The binder covers a surface of the recombination protein RecO built from short stretches of helix, neighbouring loops and a little strand, where hydrophobic side chains mingle with charged ones. The starting binder meets it with its first and third helices.

Target: MLIKDLWSYFLQGFISGITKLKNEDIIVQIITQNKFLSLYRFYGLRHSIISIGRKIDFDIEYNGQFIPKLRNIIQLGFAYESDFTKLYYWQQFLKLLNNHLRDTEDIPSFYFEMLNNGAIILNKQNPSRVLIEMYVKLLHFEGRLSLDSNCFICNEELSNKIAVTRGFLCAHNSCLINNIEVIDKDLFFGFIKLKKSIFLNDSEVEYLLNALLLGI

Starting binder: KITFEDLKSIFNFLLKKFKRELKALKKEGKIEKGKEAIAEFKQELKGDFEKFMASSSGSSSSSKESRWRARRFLRYMFELADVYDAQLDQ

Structure prediction before any mutation:
């Protein structure tokens, strides 16, 4: 049994980033179960399988002093990939997550498992709902999920209607510049406690998705 | 042994204490004391973070995950402190 064959048999990940180089070469960034990888691919821009958000099976070719190479790529496709809206938002989330994990090597399995579970649910669910529910789980994992009833800007008690911004931080609408939309406080706190969007209407879901898209 | 949940509780306590102090200083117009409170808050976070990292230096996947979560949480707390620092300059 070759060590190379063991590596290729168990390598799966989600493509989170693509950096264009000379001669259509690329650096591909991949979120795996325990690593955030950066791999080189000769003429990778020609390879239609290599796209942000895609789950792949692959090999790593180590070449001494050079950046390891991405080899033997097999798409592990999902039905949502034929739905433009689902694919678009999935790709935006992966781009945000790529920036969030940049300059790391070893990562916890949480990120891969979150993506794998999210991709499965995305086949049959509204992308906005899938993504905001995934994001609440990420905030919880990182200890960032706050149930504080005070405005993060002025530190006074929140009203019945609140603004929600980057990181799902809560404020009075008047404390944020150019925010014109609000959400019911009890609905929002109910959502983050349950990690379920079922009691939110579509407008509220879109509002929270826009807050997520400001950054992880 | 200090767990990530213990660290989270300590940081949330420090954050509450800090926010209360900063609110009082802002109400009294004491901007320089506010800046000092932010610096002290960051130093307290760093001190308790270093104690956590020393106590969780094992090689298990659970210990590695806890240290990862702690690093992300400290970064988040510093980002919050920077928001408050920017507010004092207004």
């Amino acid at each position: 049994m070759l060590i190379k064959d063991l590596w290729s048999y168990f390598l799966q990940g989600f493509i989170s980033g693509i950096t264009k180089l000379k001669n259509e070469d690329i650096i591909v960034q991949i979120i795996t179960q325990n690593k955030f990888l950066s791999l080189y691919r000769f003429y990778g821009l020609r390879h239609s399988i290599i796209s942000i958000g895609r789950k792949i099976d692959f090999d790593i070719e180590y070449n001494g002093q050079f950046i390891p190479k991405l080899r033997n790529i097999i798409q592990l496709g999902f039905a949502y990939e034929s739905d433009f809206t689902k694919l678009y938002y999935w790709q935006q989330f992966l781009k945000l997550l790529n920036n969030h994990l940049r300059d790391t090597e070893d990562i916890p399995s949480f990120y891969f498992e979150m993506l794998n579970n999210g991709a499965i649910i995305l086949n049959k669910q509204n992308p906005s709902r899938v993504l905001i529910e995934m994001y609440v789980k990420l905030l919880h994992f990182e200890g960032r999920l706050s149930l504080d009833s005070n405005c993060f800007i002025c530190n006074e008690e929140l009203s019945n209607k609140i603004a929600v911004t980057r990181g799902f931080l809560c404020a009075h609408n008047s404390c944020l510049i150019n925010n014109i939309e609000v959400i019911d406080k009890d609905l929002f706190f109910g959502f983050i406690k349950l990690k379920k969007s079922i009691f939110l209407n579509d407008s509220e879901v879109e509002y929270l998705l826009n807050a997520l898209l400001l950054g992880i | 042994k200090i767990t990530f949940e213990d660290l989270k509780s300590i940081f949330n306590f420090l954050l509450k204490k800090f926010k209360r102090e900063l609110k009082a200083l802002k109400k009294e117009g004491k901007i320089e004391k506010g800046k000092e409170a932010i610096a002290e808050f960051k130093q307290e976070l760093k001190g308790d973070f270093e104690k956590f990292m020393a106590s969780s230096s094992g090689s298990s996947s659970s210990s590695k995950e806890s240290r990862w979560r702690a690093r992300r949480f400290l970064r988040y707390m510093f980002e919050l402190a920077d928001v408050y620092d920017a507010q004092l300059d207004q």

All structures here are models, and every verdict on binding is computed from them rather than measured. Each design is compared with the template, the best binder so far. Residues numbered 100 or higher belong to the target, and all others mentioned belong to the binder.

## Design 1

Q: Phe4 rests on Gly143, while Trp68 lies against Leu101, Thr104, Ile107, Pro108 and Tyr111, hydrogen bonding to the last. Are Phe4 to Trp and Trp68 to His likely to strengthen binding?

A: Yes, likely, and this becomes the template. Trp4 adds Glu142, His68 keeps Pro108 and the Tyr111 bond, and Arg75 gains a hydrogen bond to His100. The smaller ring at 68 may let the third helix settle better, though either mutation could be responsible.

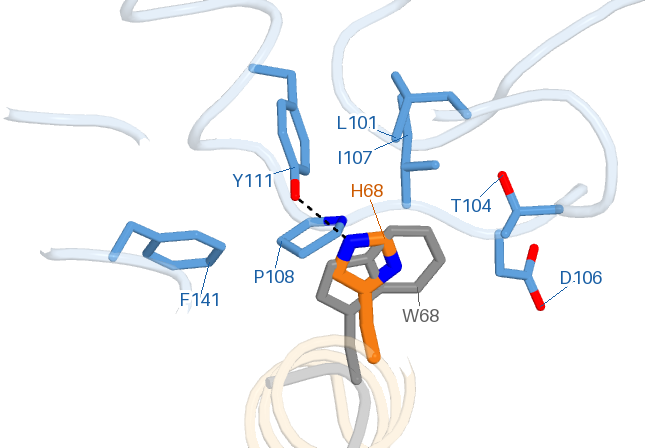
Trp68 to His near Pro108 and Tyr111, with the old side chain gray, the new one orange and target residues blue. Each close-up shows one of several predicted models, with close polar atoms joined by dashes; only those that persist from model to model count as bonds in the text.

## Design 2

Q: On the third helix, Arg72 touches His100 and Glu142, and Phe73 touches Gly143. Does predicted affinity rise or fall with Arg72 to Trp and Phe73 to Arg?

A: It falls steeply, and the model cannot place the binder reliably. Trp72 may be too bulky, or Arg73 may be repelled by nearby Arg144.

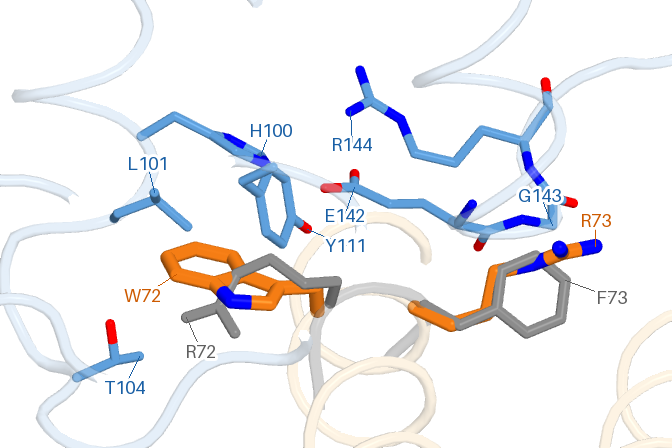
Arg72 to Trp and Phe73 to Arg, overlaid on the earlier pose near His100, Glu142 and Arg144.

## Design 3

Q: Arg75, a turn beyond Arg72, hydrogen bonds to the backbone and side chain of His100, close to the like-charged Arg102. Up, down or flat after Arg72 to Tyr and Arg75 to Ser?

A: Far down, by prediction, with no dependable pose. Serine is probably too short to reach His100, but Tyr72 may share the blame.

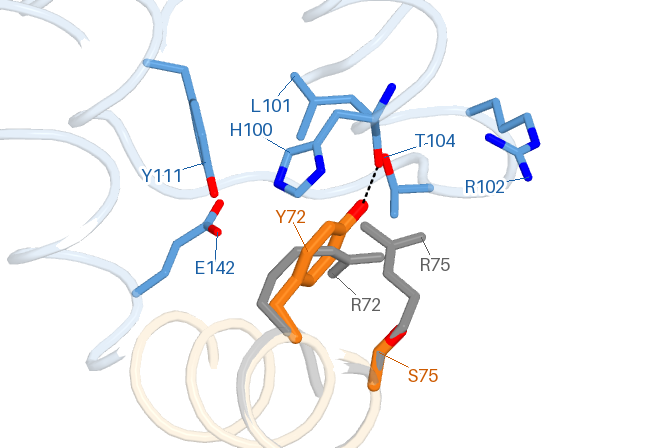
Arg72 to Tyr and Arg75 to Ser near His100, Arg102 and Glu142.

## Design 4

Q: Lys8, on the first helix, grazes Gly143, and Arg72 still lies against His100 and Glu142. Should we expect a boost from Lys8 to Val and Arg72 to Phe?

A: Yes, a boost is predicted, and both mutations enter the template. Val8 makes no lasting contact, while Phe72 meets His100, Leu101 and Thr104. A nonpolar ring against leucine is the likelier explanation, although the mutations are not tested apart.

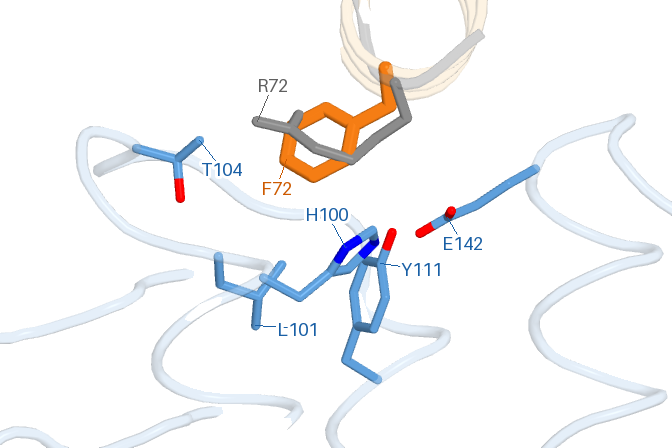
Arg72 to Phe near His100, Leu101 and Thr104.

## Design 5

Q: Phe72 now covers that patch, and Arg75 holds His100. Are Phe72 to Asn and Arg75 to Phe likely to strengthen binding?

A: No, they probably weaken it greatly. Asn72 hydrogen bonds to Tyr111 and Glu142, and Lys64 gains a salt bridge with Asp106, but Phe75 loses hold of the target. The new polar contacts apparently cannot replace the ring's packing and the bonds to His100.

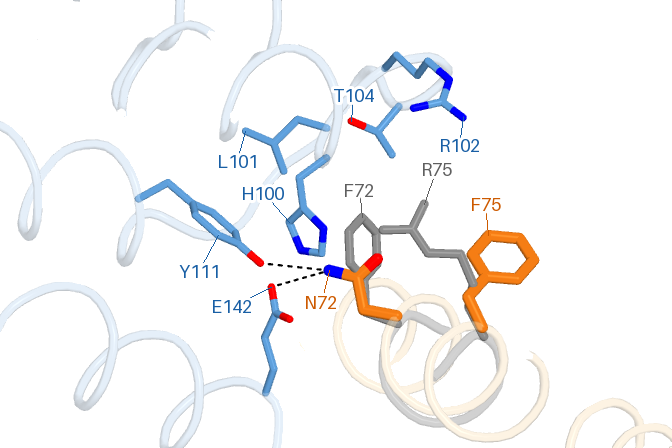
Phe72 to Asn and Arg75 to Phe near His100, Tyr111 and Glu142.

## Design 6

Q: Lys23, on the first helix, forms a salt bridge with Glu156, and Tyr76, on the third, leans on Arg144. Is affinity gained or lost with Lys23 to Arg and Tyr76 to Ile?

A: A large loss is predicted, and the binder's placement becomes uncertain. Arg23 preserves the charge, so suspicion falls on Ile76, which offers no flat face to Arg144.

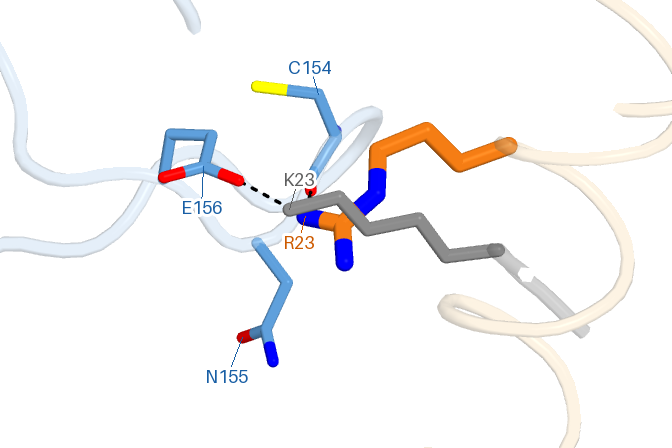
Lys23 to Arg near Asn155 and Glu156.

## Design 7

Q: On the first helix, Trp4 touches Glu142 and Gly143, and Lys19 touches Asn155. Up, down or flat after Trp4 to Phe and Lys19 to Leu?

A: Up, in the model, making this the template. Both residues keep their partners, while Phe73 gains Arg144 and Gln90 reaches Ile177. The binder may sit more snugly, but the contacts do not show which mutation helps.

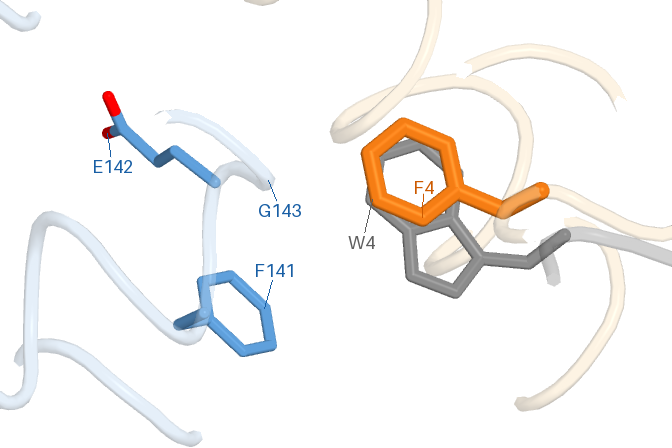
Trp4 to Phe near Glu142 and Gly143.

## Design 8

Q: Asp6 and Ser9, on the first helix, have no regular target partner. Should we expect a boost from Asp6 to Ser and Ser9 to Ala?

A: No, expect little change, so the template stays. Neither replacement engages the target, and Gln90 leaves Ile177 at no evident cost.

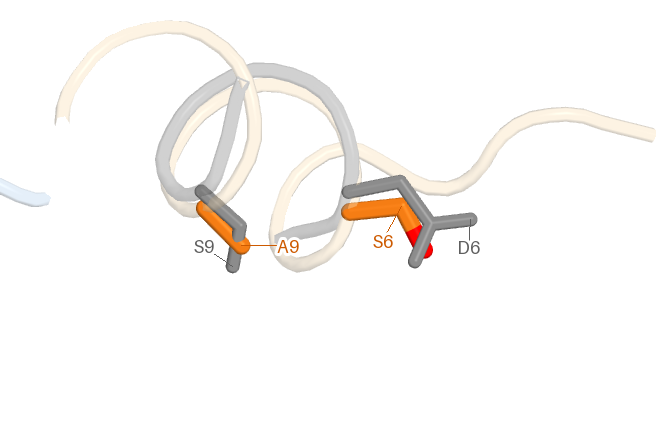
Asp6 to Ser and Ser9 to Ala, with no target residue near enough to draw.

## Design 9

Q: On the third helix, Glu65 sits against Pro108 and Phe141, and Tyr76 against Arg144. Are Glu65 to Val and Tyr76 to His likely to strengthen binding?

A: No, they are probably neutral and are not kept. Val65 retains the same neighbours, suggesting that the charge is unnecessary. His76 still presents a ring to Arg144 and also touches Leu169.

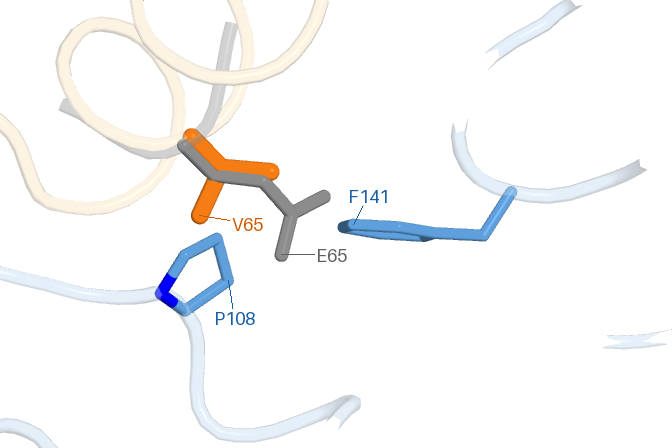
Glu65 to Val near Pro108 and Phe141.

## Design 10

Q: Lys23 pairs with Glu156, and Leu80, on the third helix, packs against Leu169. Is affinity gained or lost with Lys23 to Glu and Leu80 to Tyr?

A: Much is lost, according to the model. Glu23 only brushes Cys154. Tyr80 adds Phe152, but Gln87 and Gln90 leave Ile153 and Ile177. Glu156 may repel the new acid, or the larger ring may lift the helix end.

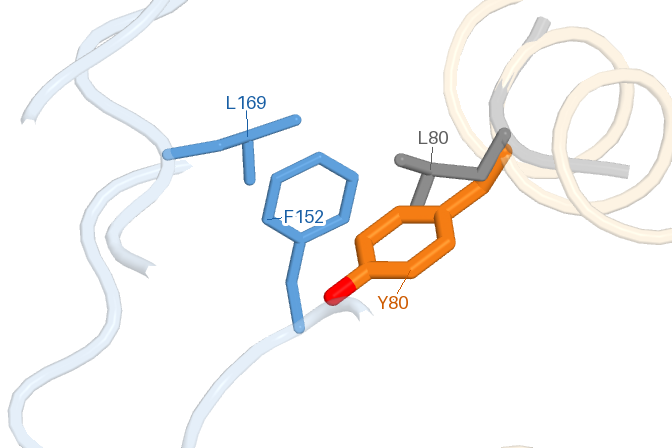
Leu80 to Tyr near Phe152 and Leu169.

## Design 11

Q: Lys17, on the first helix, has no steady partner, while Phe73 covers Gly143 and Arg144. Up, down or flat after Lys17 to Glu and Phe73 to Leu?

A: Flat, by prediction, leaving the template unchanged. Glu17 stays clear of the target, and Leu73 merely skims Glu142, Gly143 and Arg144. Close packing at 73 seems dispensable.

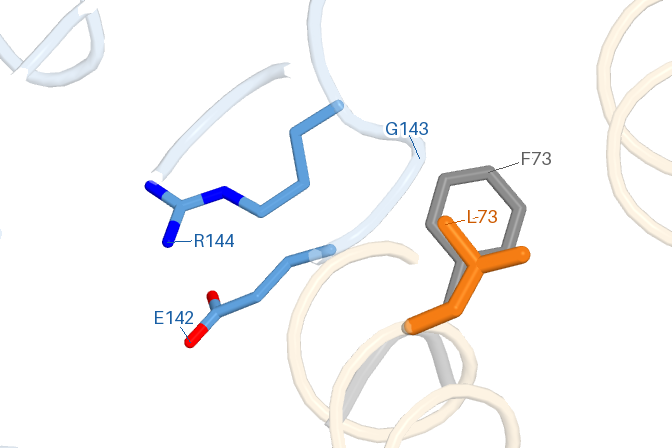
Phe73 to Leu near Glu142, Gly143 and Arg144.

## Design 12

Q: Gly34, on the second helix, and Ser66, on the third, make no lasting target contact. Should we expect a boost from Gly34 to Ala and Ser66 to Ala?

A: No, expect about the same binding, and the template stands. Alanine generally favors helices, but neither replacement adds a contact.

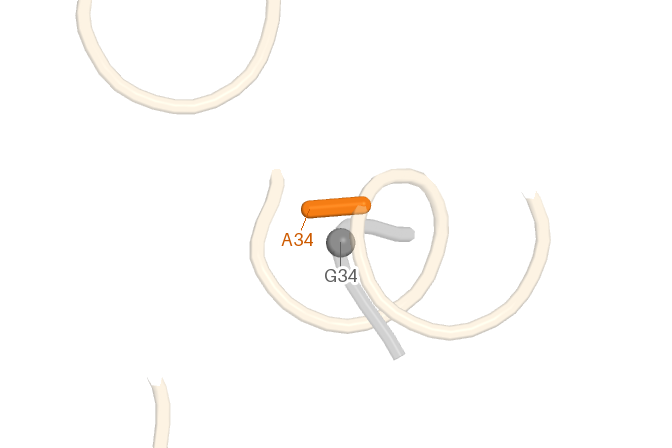
Gly34 to Ala, with no target residue within drawing distance.

## Design 13

Q: Gly34 is away from the interface, and Tyr76 lies on Arg144. Is Gly34 to Ala with Tyr76 to His likely to strengthen binding?

A: No, it is probably neutral and is set aside. His76 again packs against Arg144, supporting the idea that a smaller aromatic ring suffices.

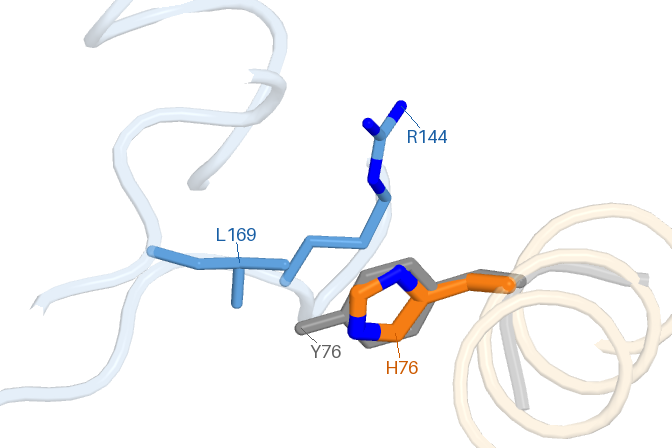
Tyr76 to His near Arg144 and Leu169.

## Design 14

Q: Lys23 bridges to Glu156, and Phe73 meets Gly143 and Arg144. Is affinity gained or lost with Lys23 to Gly and Phe73 to Leu?

A: Neither; predicted affinity is conserved, and the template remains. Leu73 again makes only glancing contact, and Gly23 abandons the salt bridge. Losing that bridge is therefore unlikely to explain design 10 by itself.

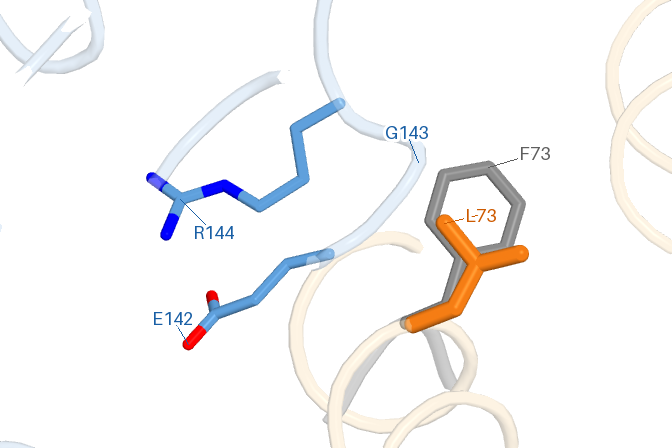
Phe73 to Leu beside Glu142, Gly143 and Arg144.

## Design 15

Q: Phe4 lies on Glu142 and Gly143, and Leu80 on Leu169. Up, down or flat after Phe4 to His and Leu80 to Thr?

A: Sharply down in the prediction, with no trustworthy pose. Both replacements are smaller and more polar, so lost hydrophobic packing at either site could be the cause.

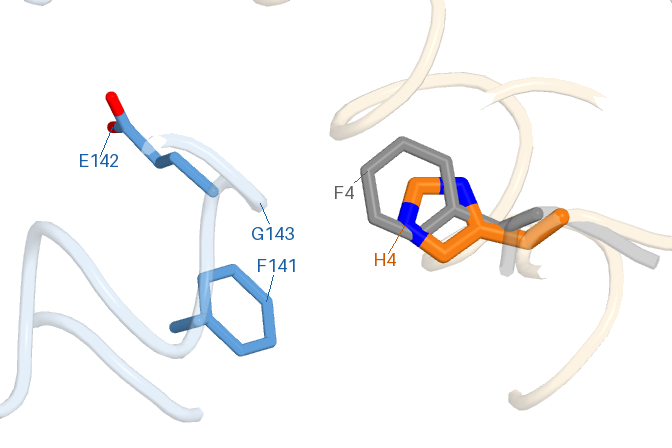
Phe4 to His, overlaid on the earlier pose near Phe141, Glu142 and Gly143.

## Design 16

Q: Glu65 touches Pro108 and Phe141, and Tyr76 touches Arg144. Should we expect a boost from Glu65 to Phe and Tyr76 to Ser?

A: No, expect a large decline. Both residues keep their partners, so the contacts do not explain it. Serine may cover Arg144 too thinly, or Phe65 may crowd its site.

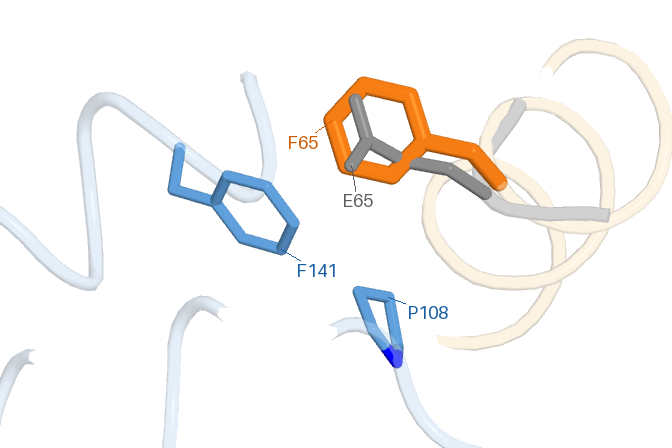
Glu65 to Phe near Pro108 and Phe141.

## Design 17

Q: Glu65 adjoins Pro108 and Phe141, and Leu80 meets Leu169. Are Glu65 to Leu and Leu80 to Arg likely to strengthen binding?

A: No, they probably weaken it severely, although the partners are unchanged. Since Val65 is tolerated, a charge against nonpolar Leu169 is the stronger suspect, but Leu65 is not cleared.

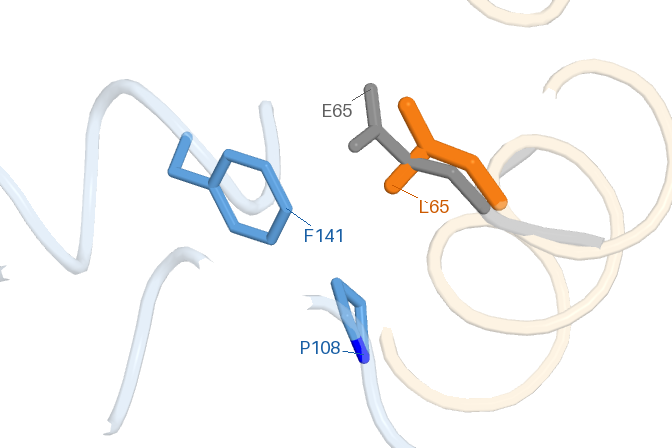
Glu65 to Leu near Pro108 and Phe141.

## What the target asks of a binder

The best overall is design 7, with a confidently modelled interface and predicted binding far better than the start. It carries Lys8 to Val, Lys19 to Leu, Trp68 to His and Arg72 to Phe, with position 4 back at Phe.

Final binder: KITFEDLVSIFNFLLKKFLRELKALKKEGKIEKGKEAIAEFKQELKGDFEKFMASSSGSSSSSKESRHRARFFLRYMFELADVYDAQLDQ

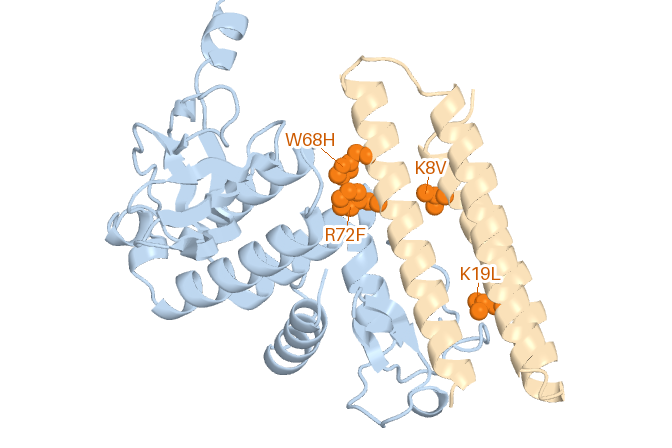
The final complex, with the target pale blue, the binder pale orange and side chains that differ from the start as orange spheres.

The predictions favor an interface carried mainly by the third helix: His68 bonded to Tyr111, Phe72 against His100 and Leu101, Arg75 bonded to His100, Tyr or His at 76 against Arg144, and Leu80 on Leu169. Arg69 and Tyr84 hydrogen bond to the target's backbone but are never varied. On the first helix, the favored design places a hydrophobic ring at 4 over Gly143 and Leu19 against Asn155. Position 65 accepts Val, 73 accepts Leu, and the salt bridge from 23 appears optional.

The predictions disfavor designs that replace Arg75 or Leu80, remove the ring at 76, or put Trp, Tyr or Asn at 72. The same goes for His4, Arg73, Glu or Arg at 23, and Phe or Leu at 65. Each of these arrives with a second mutation, so its individual cost remains an inference.